# Nanobody substitutions at the interface with D-arabinose 5-phosphate isomerase

The target is D-arabinose 5-phosphate isomerase from Gammaproteobacteria.

Target sequence: MPLPSRCWKPAVFTAEDFALSHPGGALGRKLLLRVNDIMHTGDEIPHVGLEATLRDALLEITRKNLGMTAICDDEMNIIGIFTDGDLRRVFDTGIDMRNASIAEVMTRGGIRIRPGTLAVDALNLMQSRHITCVLVADGDRLVGVIHMHDLLRAGVV

Starting nanobody, numbered sequentially along the chain: AVQLQASGGGFVQPGGSLRLSCAASGFTISISFMGWFRQAPGKEREFVSSIFVFIDVINYADSVKGRFTISRDNSKNTVYLQMNSLRAEDTATYYCAKKDFGAGPDDYPYWGQGTQVTVSS

This is the structural model for those sequences.
């Protein structure tokens, strides 16, 4: 069962409030998990530079197995993303995919959250935006990635 | 509608070979993840092989490495599994499957009907 999007939205009731009202419970502890406790970091982060080709990006996506890659500058600042929907869109346009650069075909920007974001809030974001993977950033700098399956493994869902 | 039709199964002696085919319709394999799975009676379905067709990234289960080869023909929208050096343990119903690029590694939502492979003396 997904963590409840609340049927009622009290002004001060949050996931932290629920967890504190059920001290010592396994559910309460899981509601206090933060994204940086469970996110992919370091070499697990799918990313390529702006100079990469579409093929390079697809190889990175398959290597890291999170269904997407970030596109970053030399300082790991987020510039864009490339996902399954993007691949289908690019294929449907009929461009020469073998020679395409990632910069030409990527989605610029990307939904991001902070490392201190509660895991339940990340779940709610994924559900409301209909996405399965979210970038974790410190300012503009990419520090992690979290997938819906990571939340499932952690018991948040 | 996405349809996958597996064929080419049969009865073969140990050490023999078979080639399975998975004809796809309703989508193009050229940008898809395609997989082969098998299920023996009384056992859980298990992964055999996969291919991300566009860039030919291929994986095999350890139990079939060196004996099985996955391949594809985009013009026929078909994926193949060449099975050599067959053993009794390879006896199973073989299924082909498709997943979307962003699905989890084990999350194949589209399945074909199986084709039976029987390896026996």

The structures and binding effects described here, however plausible, are computed rather than measured.

## Ile31Ser

The Ile31Ser substitution is predicted to severely compromise affinity relative to the starting design, which is the initial reference. Binder Ile31, in CDR1, rests against target Phe91, whereas the serine candidate cannot be placed reliably on the target. A small hydroxyl side chain is probably a poor partner for the aromatic ring. Ile31 stays.

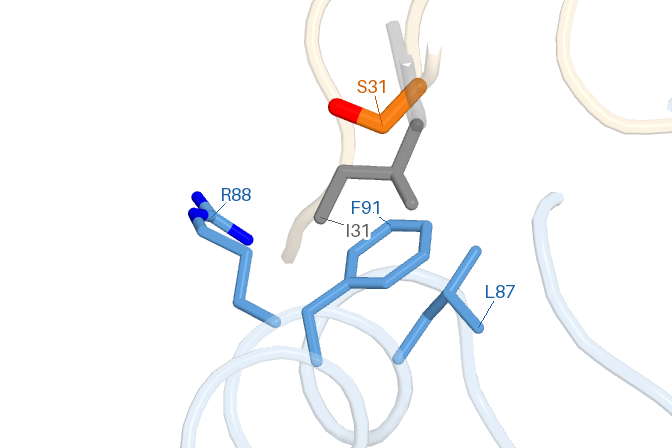
Ile31Ser beside target Leu87, Arg88 and Phe91, with the old side chain in gray, the new one in orange and target residues in blue. The close-ups each come from a single predicted structure, whose polar contacts are dashed; a bond that most other predictions lack is treated as absent in the text.

## Ile31Tyr + Asp100Trp

With Ile31Tyr + Asp100Trp, predicted binding comes out far weaker than for the reference. The pair replaces both the isoleucine touching target Phe91 and the CDR3 aspartate that forms a salt bridge with target Arg88. No dependable binding geometry emerges. Added bulk or lost charge could be responsible, and neither substitution is kept.

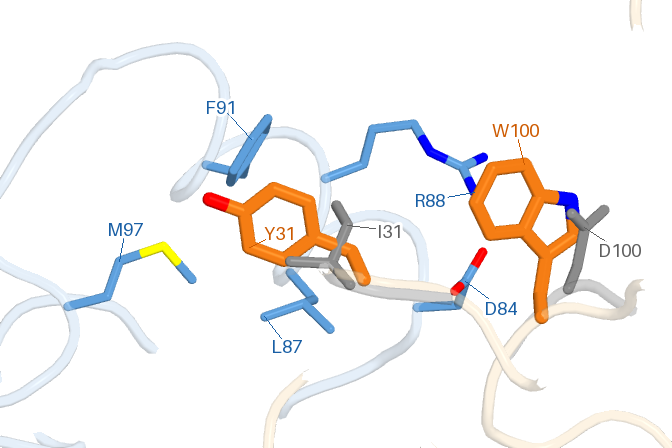
Ile31Tyr + Asp100Trp overlaid on the reference pose, near target Asp84, Arg88 and Phe91.

## Phe54Met

What Phe54Met does to modelled binding is weaken it. In CDR2, Phe54 contacts target Leu58 and Met97, while methionine retains only Met97. Nearby binder Phe52 also loses target Leu58 and Thr62, suggesting that the flexible methionine supports the surrounding loop less well. The reference is unchanged.

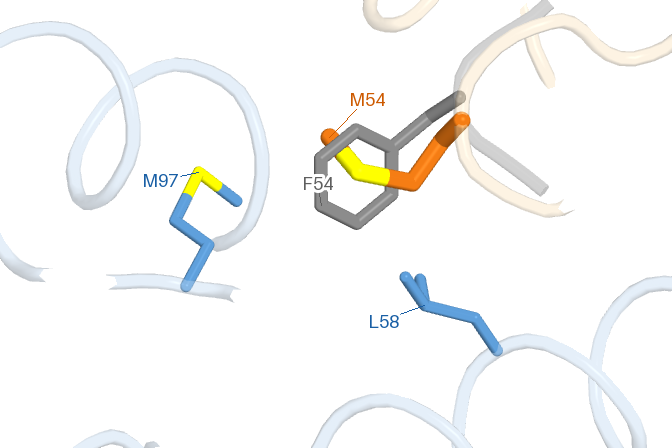
Phe54Met with target Leu58 and Met97.

## Ile55Leu

Ile55Leu rates as roughly neutral for predicted binding. At this CDR2 position, both isomers lie against target Arg55, Leu58 and Leu59, although binder Phe52 loses its contact with target Leu58 in the candidate. Similar size and hydrophobicity probably make the exchange tolerable. Ile55 remains in the reference.

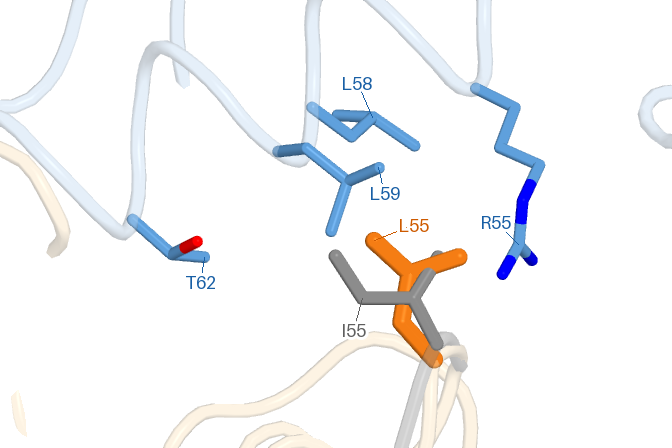
Ile55Leu with target Arg55, Leu58, Leu59 and Thr62.

## Lys98Trp

For Lys98Trp, the prediction is weakened binding relative to the reference. Binder Lys98, in CDR3, sits near target Arg88, so removing its positive charge might seem helpful. Tryptophan, however, finds no consistent partner on the target, and binder Phe52 loses target Thr62. The large ring may disturb neighbouring loops, and Lys98 is retained.

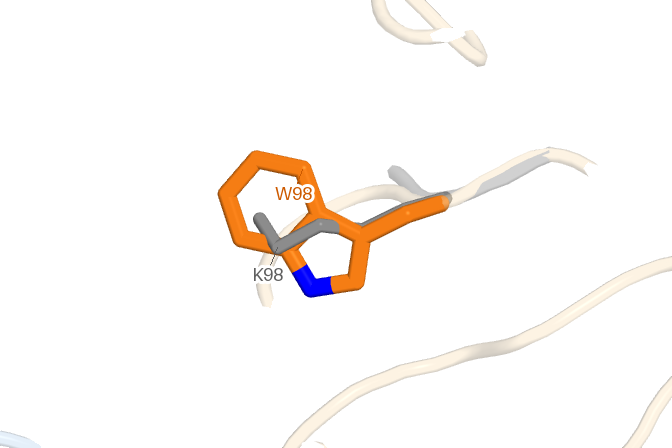
Lys98Trp with the old binder overlaid on the new pose and no target residue near enough to draw.

## Ile55Tyr

As far as predicted binding goes, Ile55Tyr is detrimental. Tyrosine keeps target Arg55 and Leu58, exchanges Leu59 for Leu54 and Met97, and forms a backbone hydrogen bond with Arg55 and a hydrogen bond to the Met97 backbone.

The nanobody also shifts. Binder Phe33, Phe54 and Val57 gain target Leu58, Arg98 and Leu59, respectively, while binder Thr28, Phe52 and Phe54 lose target Phe91, Thr62 and Leu58. The new contacts apparently fail to compensate for the displaced packing, and the candidate is dropped.

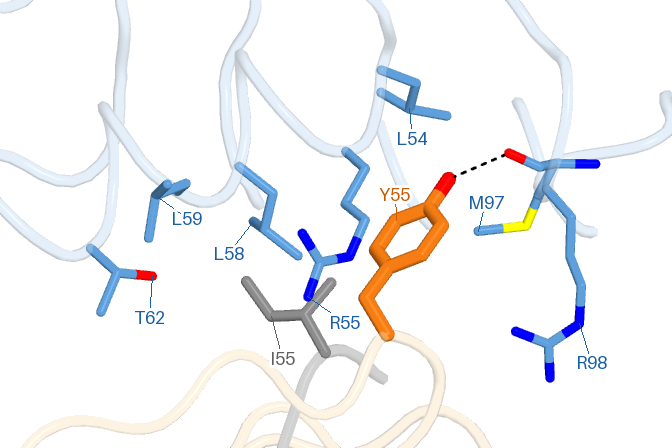
Ile55Tyr among target Leu54, Arg55, Leu58, Leu59 and Met97.

## Ile31Trp + Gly102Phe

The Ile31Trp + Gly102Phe pair sharply reduces computed affinity. In the reference, Ile31 meets target Phe91, and Gly102 in CDR3 just grazes target Gly67, Asp84, Thr132 and His147. With aromatic rings at both positions, the placement of the nanobody is uncertain. Crowding is plausible at either site, and the reference stands.

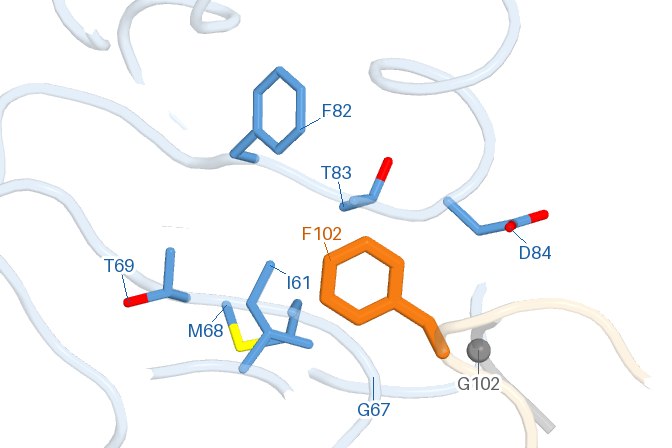
Gly102Phe overlaid on the reference pose, near target Ile61, Gly67, Thr83 and Asp84.

## Phe54Ile

With Phe54Ile, modelled binding comes out stronger than for the reference. Like methionine, isoleucine keeps target Met97 and gives up Leu58, but here binder Phe52 holds its contacts. Binder Ser30 also gains target Phe91, and binder Phe101 trades target Leu58 for Gly67. The compact, branched side chain may let the neighbouring loops settle more favorably. This candidate becomes the reference.

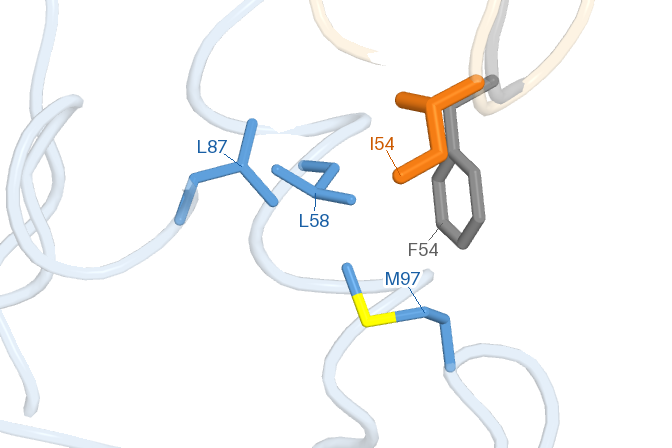
Phe54Ile with target Leu58, Leu87 and Met97.

## Thr28Ser + Ser30Leu

The predicted effect of Thr28Ser + Ser30Leu is to strengthen binding. Both CDR1 positions contact target Phe91 before and after the change, and binder Asp100 gains packing against target Asp84. Leucine offers the aromatic ring more nonpolar surface than serine does, which could explain the gain, although neither substitution is tested alone. Both join Phe54Ile in the reference.

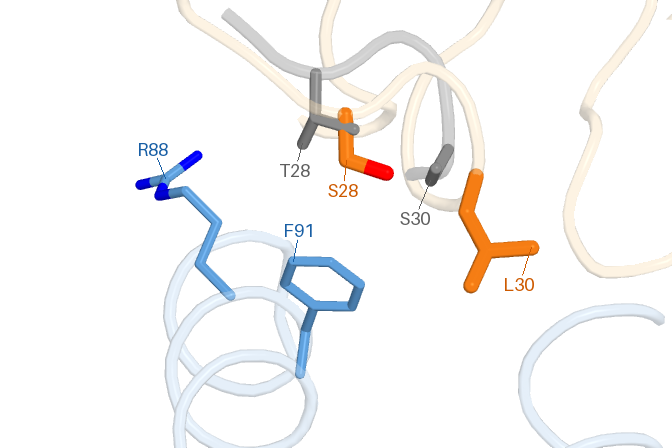
Thr28Ser + Ser30Leu with target Arg88 and Phe91.

## Ile31Asp

Ile31Asp counts as a major loss for predicted binding. In the current reference, Ile31 nestles among target Leu87, Arg88 and Phe91, while the aspartate candidate yields no trustworthy arrangement. A carboxylate could in principle pair with the arginine, but burying it beside leucine and phenylalanine probably costs more. Ile31 is kept.

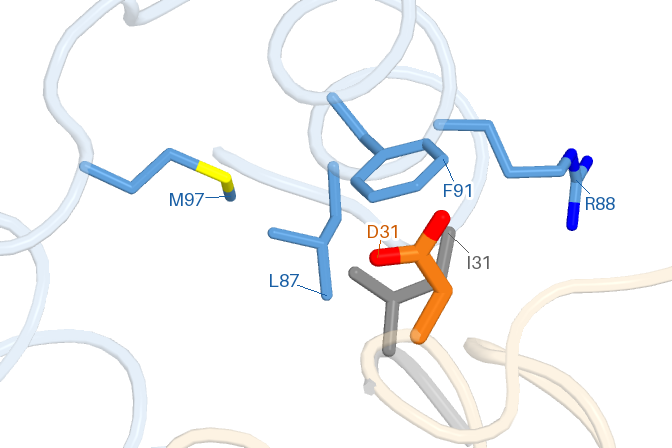
Ile31Asp overlaid on the reference pose, with target Leu87, Arg88, Phe91 and Met97.

## Asp107Phe

For Asp107Phe, computed binding is essentially unchanged relative to the reference. Neither side chain at this CDR3 position engages the target persistently. Binder Ile55 gains a backbone hydrogen bond to target Arg55 without evident benefit, and the substitution is not carried forward.

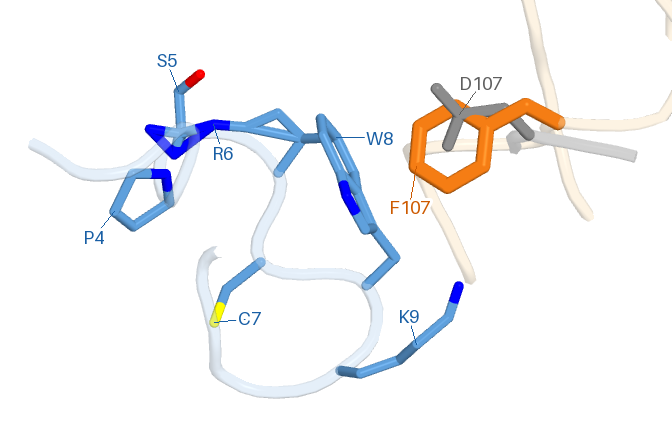
Asp107Phe with the target segment from Pro4 to Lys9.

## Leu30Val + Ile55Met

In terms of expected binding, Leu30Val + Ile55Met is strongly detrimental. Valine still touches target Phe91, and methionine still touches target Arg55, Leu58 and Leu59. Elsewhere, binder Phe52 loses target Thr62, and binder Asp100 loses its packing against target Asp84. These modest changes do not explain so large a decline or show which substitution causes it. Both are dropped.

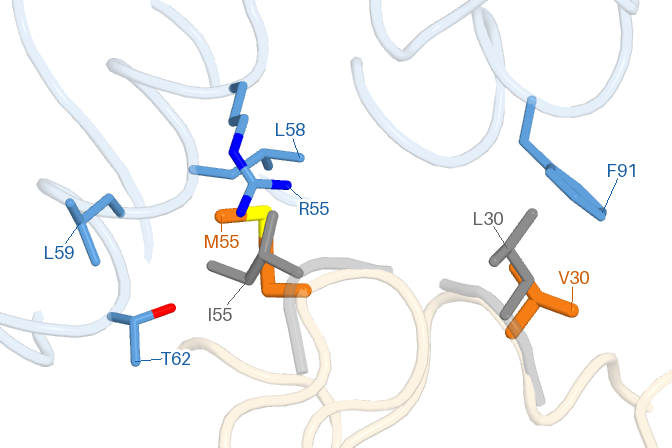
Leu30Val + Ile55Met with target Arg55, Leu58, Leu59, Thr62 and Phe91.

## Asp107Leu

The Asp107Leu substitution leaves predicted affinity about where it is. Like aspartate and phenylalanine, leucine makes no lasting contact with the target, suggesting that this binder position contributes little to the interface. Asp107 stays.

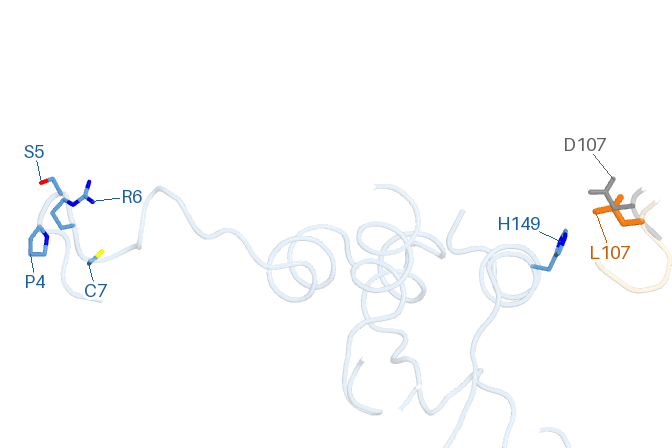
Asp107Leu with target Pro4, Ser5, Arg6, Cys7 and His149.

## Phe101Leu

With Phe101Leu, computed binding is stronger than for the reference. Phe101, in CDR3, contacts target Ile61, Gly67, Thr83, Asp84 and Leu87. Leucine keeps Ile61, Asp84 and Leu87 and restores a backbone hydrogen bond to Asp84 seen in the starting design, while binder Asp100 stops packing against that target residue. The smaller side chain may let the backbone sit better while preserving the hydrophobic contacts. This candidate becomes the reference.

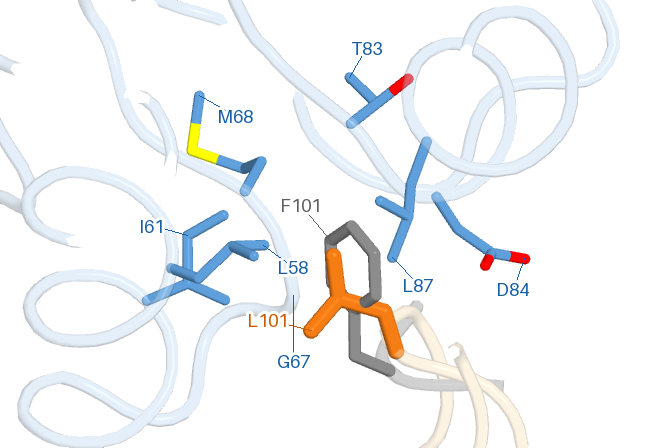
Phe101Leu among target Ile61, Gly67, Thr83, Asp84 and Leu87.

## Ile55Asp

What Ile55Asp does to predicted binding is weaken it greatly. Binder Ile55 covers target Arg55, Leu58 and Leu59, and with aspartate no reliable complex is obtained. The nearby arginine apparently cannot offset the cost of placing a charge against the leucines. The reference keeps Ile55.

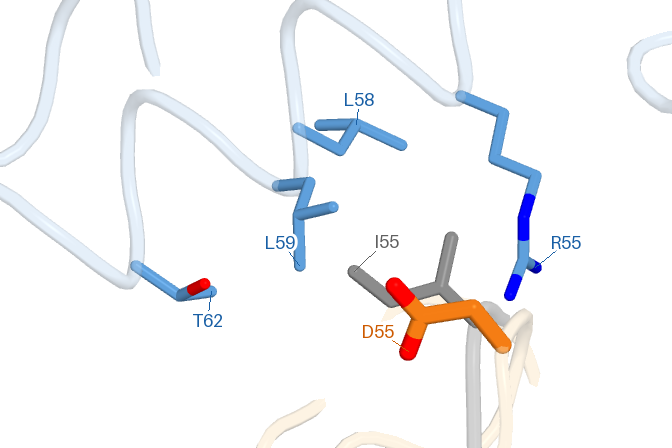
Ile55Asp overlaid on the reference pose, with target Arg55, Leu58, Leu59 and Thr62.

## Gly104His

Gly104His can be called neutral for modelled binding. Gly104, in CDR3, only brushes target His149, whereas histidine both lies against it and forms a hydrogen bond with it. The cost of removing water from these polar groups may cancel the gain. Gly104 is retained.

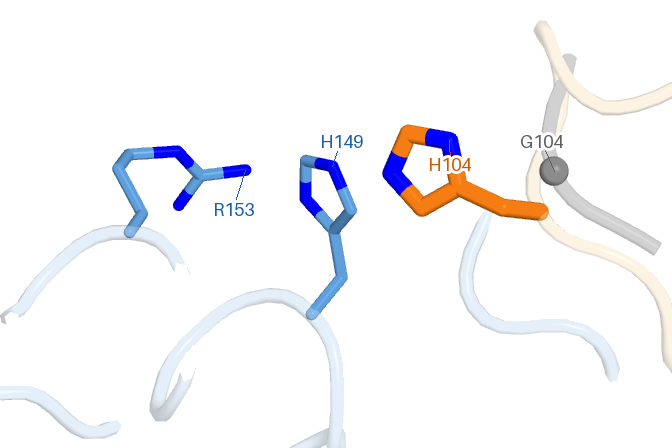
Gly104His with target His149 and Arg153.

## Ile31Pro + Gly102Val

For Ile31Pro + Gly102Val, the prediction is much weaker binding than for the reference. Proline keeps target Leu87 and Phe91 but loses Arg88. Valine presses against target Asp84, where glycine only skims Gly67, Asp84 and His147. Both substitutions restrict the backbone, so either could strain its loop, but the contacts do not settle the cause. Neither is adopted.

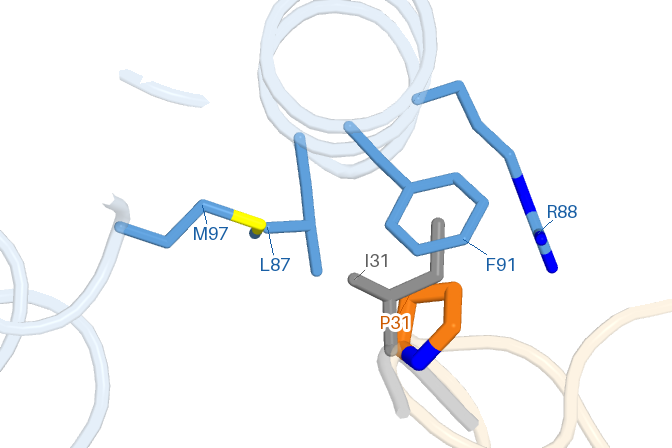
Ile31Pro with target Leu87, Arg88, Phe91 and Met97.

## Thr28Ser + Ser30Leu + Phe54Ile + Phe101Leu

The best design overall carries Thr28Ser + Ser30Leu + Phe54Ile + Phe101Leu. It is predicted to bind far better than the starting nanobody, and its interface is modelled with confidence.

Final sequence: AVQLQASGGGFVQPGGSLRLSCAASGFSILISFMGWFRQAPGKEREFVSSIFVIIDVINYADSVKGRFTISRDNSKNTVYLQMNSLRAEDTATYYCAKKDLGAGPDDYPYWGQGTQVTVSS

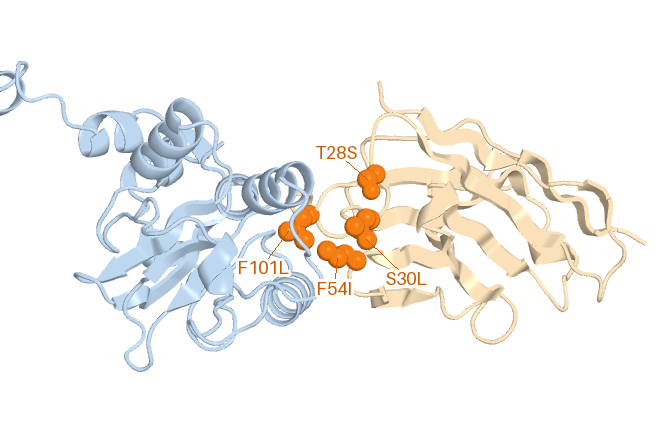
The final complex, with the target in pale blue, the binder in pale orange and the side chains that differ from the start as orange spheres.

## What the predictions favor

The predictions favor medium-sized, branched hydrophobic side chains across all three binder loops. In CDR1, Ser28, Leu30 and Ile31 gather around target Phe91, with Ile31 also reaching target Leu87 and Arg88. Ser28 and Leu30 are supported as a pair. Every candidate that replaces Ile31 fares far worse, although only serine and aspartate are tested alone.

CDR2 covers the helical target surface from Arg55 to Thr62. Binder position 54 favors isoleucine over phenylalanine or methionine, and in the final model it touches target Leu58 as well as Met97. Binder position 55 accepts isoleucine or leucine. The contact between binder Phe52 and target Thr62 appears worth preserving, since its loss repeatedly accompanies weaker predicted binding.

In CDR3, the predictions favor leucine at position 101, set against target Ile61 and Leu87 with a backbone hydrogen bond to target Asp84. The best design also keeps binder Gly102 and the salt bridge from binder Asp100 to target Arg88, though neither is tested in isolation. Histidine at binder position 104 and hydrophobic residues at 107 bring no clear gain.

On the binder, the predictions argue against small polar or acidic residues at position 31, aspartate or tyrosine at 55, tryptophan at 98, and Val30 combined with Met55. A close fit to the target's nonpolar patches appears to matter more than larger side chains or additional contacts.